# A nanobody against a Rhodobacterales cyclic nucleotide-binding domain

This site asks one binder to handle two kinds of chemistry. Helices and strands present a largely hydrophobic surface, while the N-terminal stretch beside them offers acidic side chains and exposed backbone. The target is a cyclic nucleotide-binding domain-containing protein from Rhodobacterales, and the binder is a 116-residue nanobody, numbered sequentially along its chain. Every structure and every change in binding here is a prediction, not a measurement.

Target: MQIFEDALVRDFAKGDVLFRQGDPVRSMFLISAGSVALERPLKDGGLLTLQVAGPGAALAEASLFAETYHCDAVARSDAYVAVLSRAKFVAALRQWPDASMSLVEMHAKAVQAQRAD

Starting nanobody: QVQLQESGGGLVQAGGSLRLSCVASGRLYGFPLTVWFRQAPGKERKFVAAILGRRTRLAESVKGRFTISRDNAKNTVHLQMNSLKPEDTAVYYCHSLELLLLQVYWGKGTQVTVSS

This is the structural model for those sequences.
Amino acid sequence: MQIFEDALVRDFAKGDVLFRQGDPVRSMFLISAGSVALERPLKDGGLLTLQVAGPGAALAEASLFAETYHCDAVARSDAYVAVLSRAKFVAALRQWPDASMSLVEMHAKAVQAQRAD
Amino acid sequence: QVQLQESGGGLVQAGGSLRLSCVASGRLYGFPLTVWFRQAPGKERKFVAAILGRRTRLAESVKGRFTISRDNAKNTVHLQMNSLKPEDTAVYYCHSLELLLLQVYWGKGTQVTVSS
Repeated sequence: MQIFEDALVRDFAKGDVLFRQGDPVRSMFLISAGSVALERPLKDGGLLTLQVAGPGAALAEASLFAETYHCDAVARSDAYVAVLSRAKFVAALRQWPDASMSLVEMHAKAVQAQRAD
Repeated sequence: QVQLQESGGGLVQAGGSLRLSCVASGRLYGFPLTVWFRQAPGKERKFVAAILGRRTRLAESVKGRFTISRDNAKNTVHLQMNSLKPEDTAVYYCHSLELLLLQVYWGKGTQVTVSS
């Protein structure tokens, strides 16, 4: 598993920024513990909280093929987060077709669940 | 589909040792990132140790006393705990991140109690 050999759980203190809106997508994040807020700054200096993600949430997965992040990600608590290279993650999907099909199946089921409401 | 089962907890006197094991059952793609957390009564879960392949990381509070290792043939991760202190008393949880599928799994926990 040399593709992921640089991935380890990283510490983020409350208030630390994981990524900012407009930054190039270089990393993906999987939350092991703690919470991370997805936020969008407002013109008046306030913040719009879009989501608070907890353990098991993957951040920036939807941005695998986007060029920039669409929001800020800020630790709401002390957080332990696996940080993955986007490029290495995509390369790993090419090496393990069965895992790639499993991801496709998970996303297809999520879409079906939304449409069944 | 992946289940994690911890074992090896128990009651031990200060200065003693325990070896925790985390066995994964079910299908895993590649080598998952495995993390031990512990939770003392009334406290939040805290990071103890992590292993991915041959790379390891330990919390400062346990460096020099704990080691983490993986037996790939048995899909098992071990936490060797030496020179145990009453402060190490907690439920120890095995946590696995399947990085390629972006899935996380938790075990049920195993109690470690260190008496004075």

Each step makes substitutions in the parent sequence, meaning the best design so far, and is compared with it.

## The N-terminal stretch and its surroundings

With Gly30→Met and Leu33→Val in CDR1 and Leu100→Phe in CDR3, the binder is predicted to bind far less avidly. In the parent, Gly30 grazes target Met1, Leu33 rests on target Val9, and Leu100 nestles among target Phe4, Ala92, Leu93, Trp96 and Ala99. The variant cannot be placed reliably, and no single substitution can be blamed.

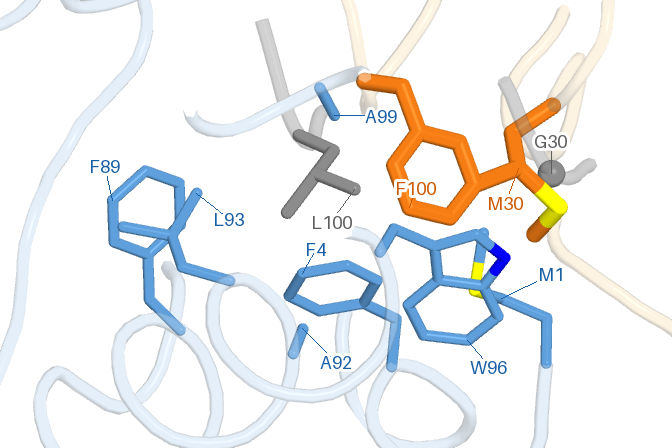
Leu100→Phe and Gly30→Met laid onto the parent's pose near target Met1, Phe4 and Trp96, with old side chains gray, new ones orange and target residues blue. The close-ups each come from a single predicted structure, whose polar contacts are dashed; the text goes by what most predictions agree on, which may be fewer bonds.

Should Arg55→Lys be adopted in CDR2, the target is expected to be held about equally tightly. Arginine hydrogen-bonds to the backbone of target Glu5, forms a salt bridge with Asp6 and touches Leu8. Lysine keeps only the Leu8 contact, which suggests those polar interactions add little net benefit. The parent stays.

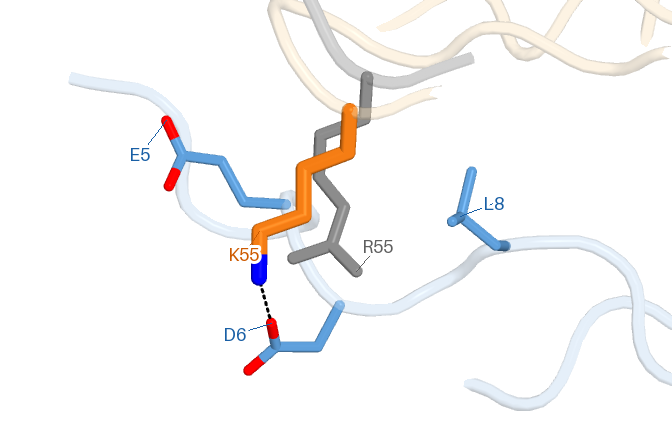
Arg55→Lys beside target Glu5, Asp6 and Leu8.

For the Arg57→Tyr variant, also in CDR2, predicted binding deteriorates sharply. Arginine pairs with target Asp11 and hydrogen-bonds to the backbone of Val9. Tyrosine has no charge to offer the aspartate, a plausible reason why the model finds no dependable placement.

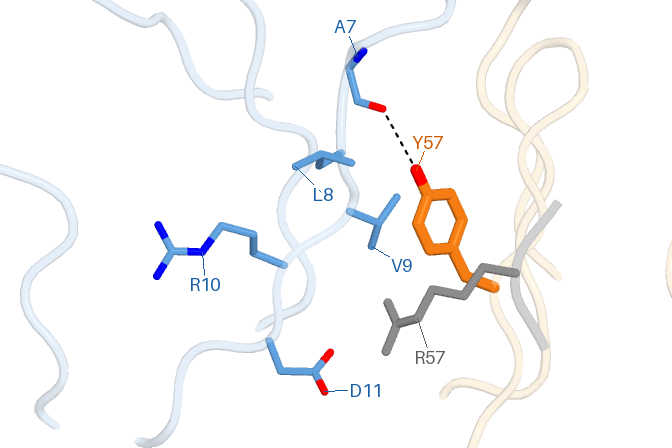
Arg57→Tyr beside target Val9 and Asp11.

With Phe31→Trp in CDR1, the modelled binder may well bind much as before. Phenylalanine only brushes target Met1, and tryptophan finds no lasting partner, so the larger ring seems to have little to work with. It is not kept.

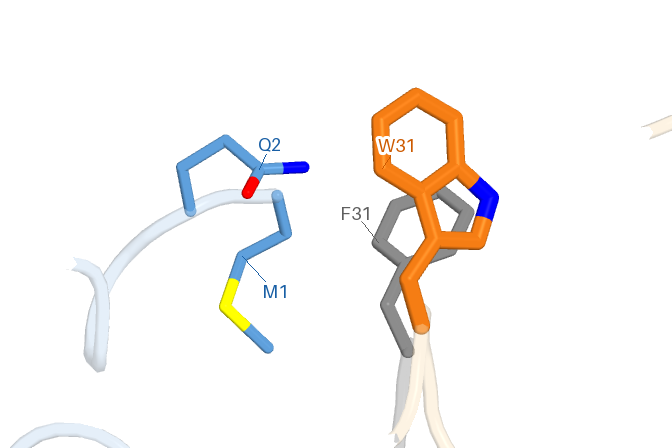
Phe31→Trp near target Met1 and Gln2.

Should Leu33→Gly be adopted, the predicted hold stays about the same. The contact with target Val9 disappears, while binder Leu52 reaches target Leu8 and binder Arg54 pairs with target Glu5. Leucine appears dispensable here, perhaps because CDR2 compensates. The parent stays.

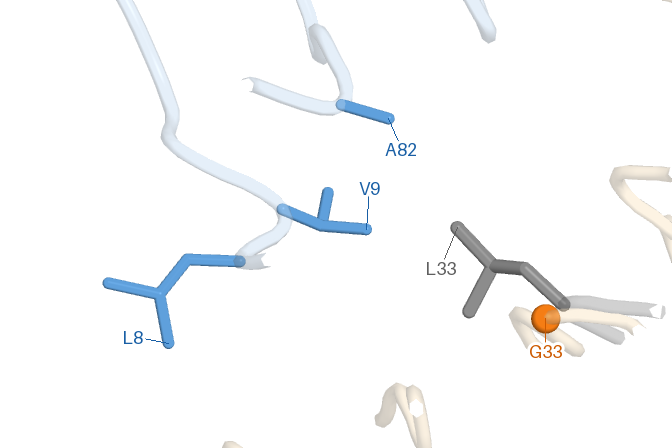
Leu33→Gly near target Leu8 and Val9.

## The Phe89 patch and the backbone around Phe4

For the Leu102→Phe variant in CDR3, computed binding deteriorates. Leucine fits between target Met28, Ala58, Glu61 and Phe89, whereas the variant has no trustworthy pose. A rigid ring may be too bulky for that space.

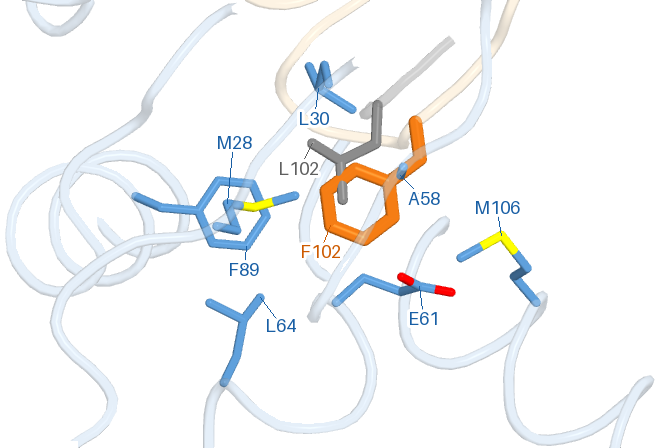
Leu102→Phe among target Met28, Ala58, Glu61 and Phe89.

With Leu52→Asn in CDR2, the binder is predicted to bind more avidly. Leucine lies against target Phe4 and Ala7, while asparagine hydrogen-bonds to the backbone of Phe4, Glu5 and Ala7. A compact polar side chain probably suits this exposed backbone better than a hydrocarbon one. The variant becomes the parent sequence.

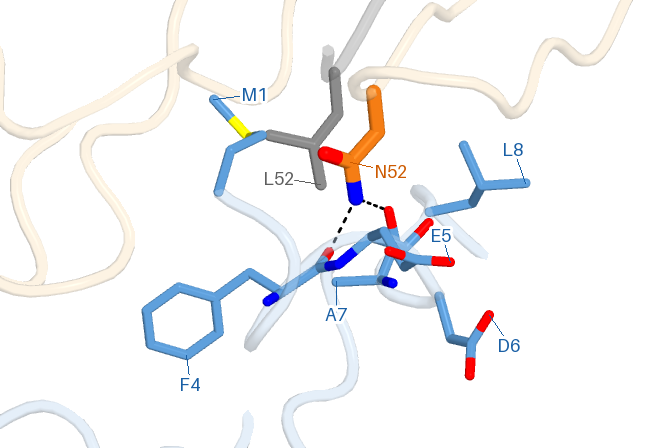
Leu52→Asn along target Phe4, Glu5 and Ala7.

## The helix around Ala99

Should Leu101→Phe be adopted in CDR3, the target is expected to be held more tightly. Leucine touches target Ala99 and Met106, and phenylalanine instead covers Asp98, Ala99 and Ser102. These short side chains plausibly let a flat ring lie close to the helix. Although some neighbouring contacts fade, Phe101 is carried forward.

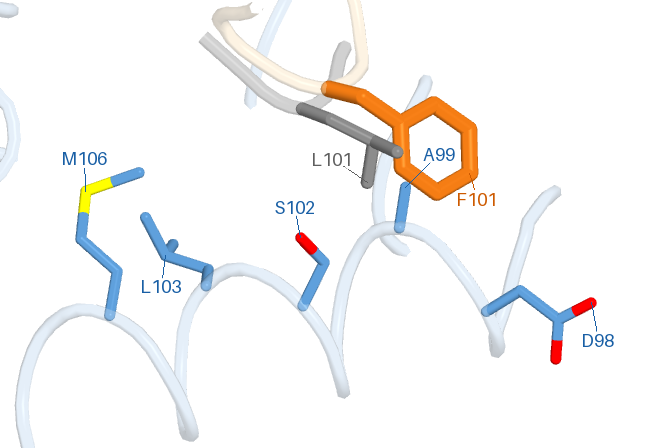
Leu101→Phe against target Asp98, Ala99, Ser102 and Met106.

For the Phe101→Ser variant, predicted binding weakens. Serine keeps none of the ring's contacts, presumably being too short to reach the helix, and binder Arg55 loses its salt bridge to target Asp6. Phenylalanine stays.

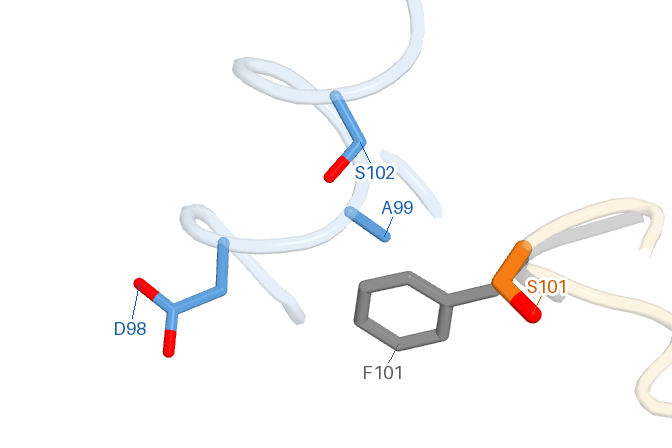
Phe101→Ser opposite target Asp98, Ala99 and Ser102.

## The strand face and adjoining loops

With Leu97→Tyr in CDR3, the modelled binder may well bind less avidly. Tyrosine keeps leucine's contacts with target Leu30 and Ser32, reaches Ala82 and adds hydrogen bonds to Ser32. However, binder Leu33 loses target Leu8, and binder Arg55 trades its salt bridge with target Asp6 for a backbone hydrogen bond. The bigger residue may shift the whole fit, though the contacts do not settle this.

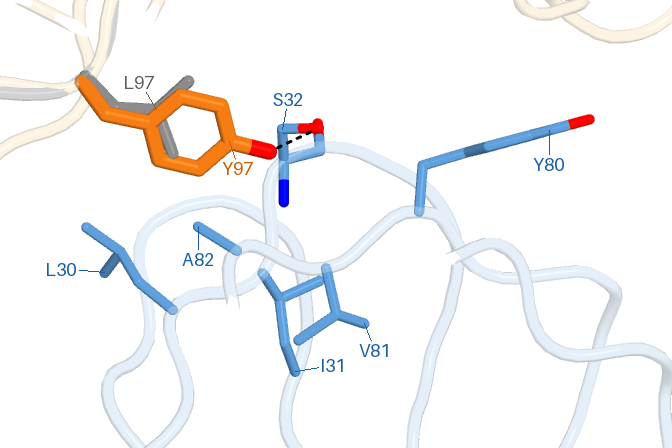
Leu97→Tyr over target Leu30, Ser32 and Ala82.

Should Val104→Asn be adopted in CDR3, the computed hold is about equally tight. Valine touches target Leu30 and Gly56, and asparagine only Gly56, so the Leu30 contact seems inessential. The parent stays.

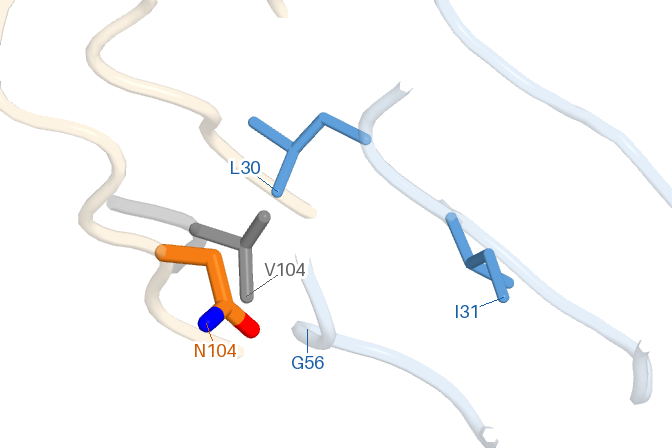
Val104→Asn near target Leu30 and Gly56.

For the variant combining Leu33→Gln, Arg55→Lys and Val104→Ile, predicted binding improves. Leu33 rests on target Leu8 and Val9, whereas glutamine retains Leu8 and hydrogen-bonds to the backbone of Ala7 and Val9. Lys55 preserves the salt bridge with target Asp6 and touches Glu5. Ile104 adds target Pro55 to valine's contacts. Nearby, binder Asn52 gives up its bond to target Ala7.

Satisfying backbone groups and covering more hydrophobic surface could both help. Lys55 alone was neutral in an earlier parent, but the credit here cannot be divided. All three are carried forward.

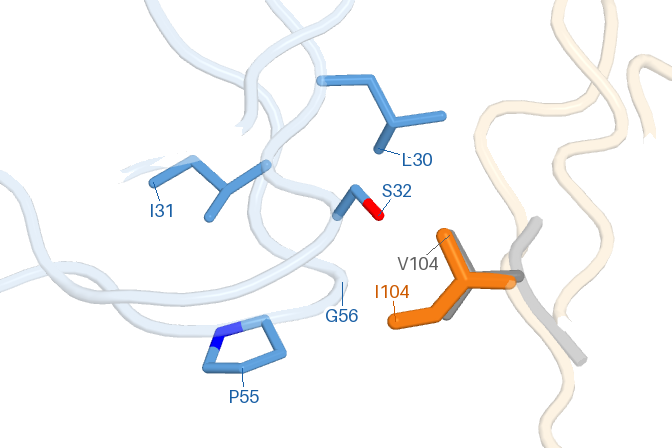
Val104→Ile beside target Leu30, Pro55 and Gly56.

## CDR2 beside Glu5

With Arg54→Gly, the binder is expected to bind just about as before. Both residues hydrogen-bond to target Glu5 through their own backbone, which likely explains why the side chain can go. The parent keeps arginine.

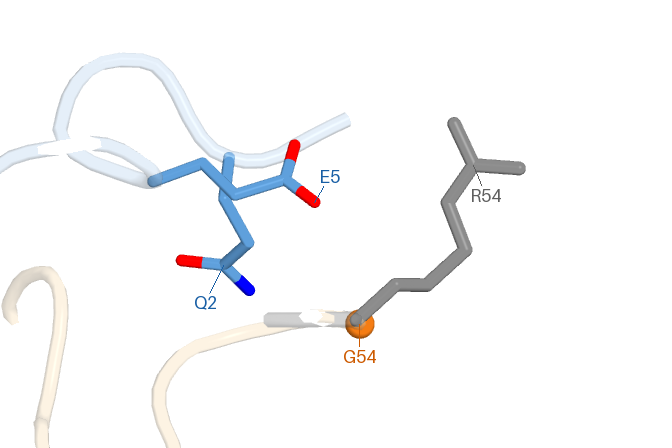
Arg54→Gly near target Gln2 and Glu5.

Should Asn52→Ser be adopted, the predicted hold hardly changes. Serine still touches target Leu8 but lacks asparagine's hydrogen bonds to the backbone of Phe4 and Glu5. The earlier gain may therefore owe more to replacing leucine with something small and polar than to those particular bonds. Asparagine stays.

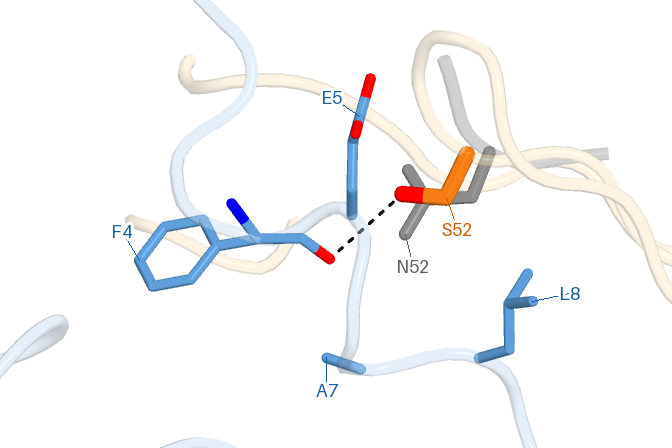
Asn52→Ser beside target Phe4, Glu5 and Leu8.

## CDR3 against the helices

For the Phe101→Pro variant, computed binding deteriorates greatly. Contact with target Asp98, Ala99 and Ser102 vanishes, and binder Phe31, Lys55 and Leu97 also lose contacts. Proline's constrained backbone may distort CDR3, which would explain why it fares worse than serine.

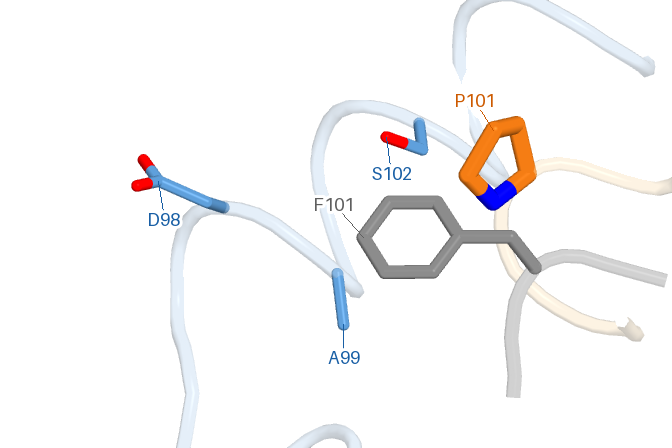
Phe101→Pro opposite target Asp98, Ala99 and Ser102.

With Leu100→Val, the binder is predicted to bind less avidly. Leucine reaches target Phe4, Phe89, Ala92, Trp96 and Ala99, but valine touches only Trp96. The shorter side chain probably leaves this hydrophobic pocket underfilled, and leucine stays.

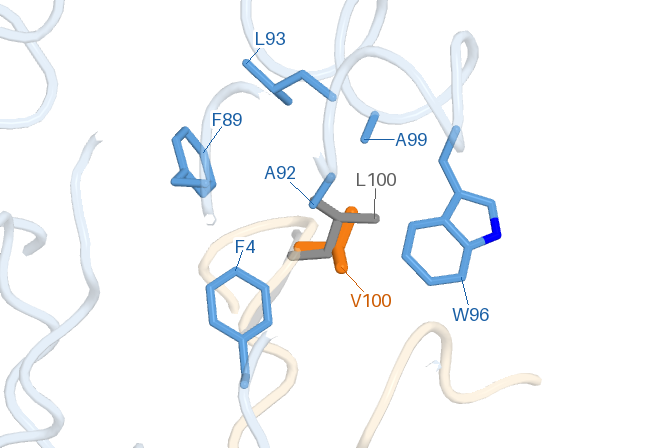
Leu100→Val among target Phe4, Phe89, Ala92, Trp96 and Ala99.

## The whole interface

The best design carries Leu33→Gln, Leu52→Asn, Arg55→Lys, Leu101→Phe and Val104→Ile. It is predicted to bind far better than the starting nanobody, with a confidently modelled interface.

Final nanobody: QVQLQESGGGLVQAGGSLRLSCVASGRLYGFPQTVWFRQAPGKERKFVAAINGRKTRLAESVKGRFTISRDNAKNTVHLQMNSLKPEDTAVYYCHSLELLFLQIYWGKGTQVTVSS

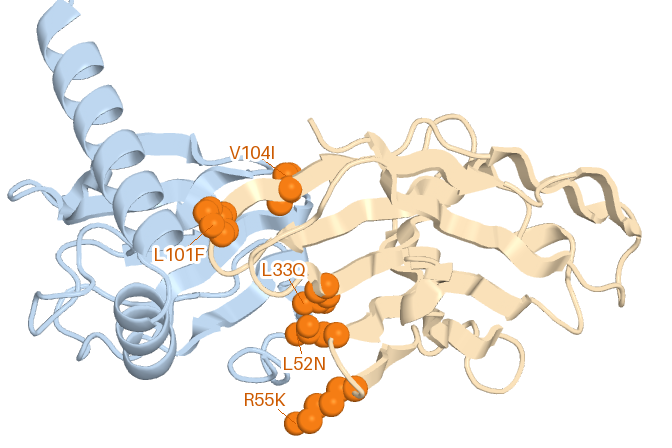
The final complex, with the target pale blue, the binder pale orange and the side chains that differ from the start as orange spheres.

On the hydrophobic side, the predictions favor a closely fitted CDR3: leucine at binder positions 97, 100 and 102, and phenylalanine at 101 across the helix. Binder Leu99 contacts target Phe4 and Leu84, and framework Phe37 and Phe47 meet target Tyr80, though these positions are untested.

Along the N-terminal stretch, the predictions favor polar partners: Arg57 facing target Asp11, and asparagine or serine at binder position 52. Gln33, Lys55 and Ile104 are favored as a set. Individually, those positions tolerate the replacements tried, as do 31 and 54.

The predictions argue against replacing Arg57 with tyrosine, putting aromatic rings at 97 or 102, shortening Leu100, and placing serine or especially proline at 101.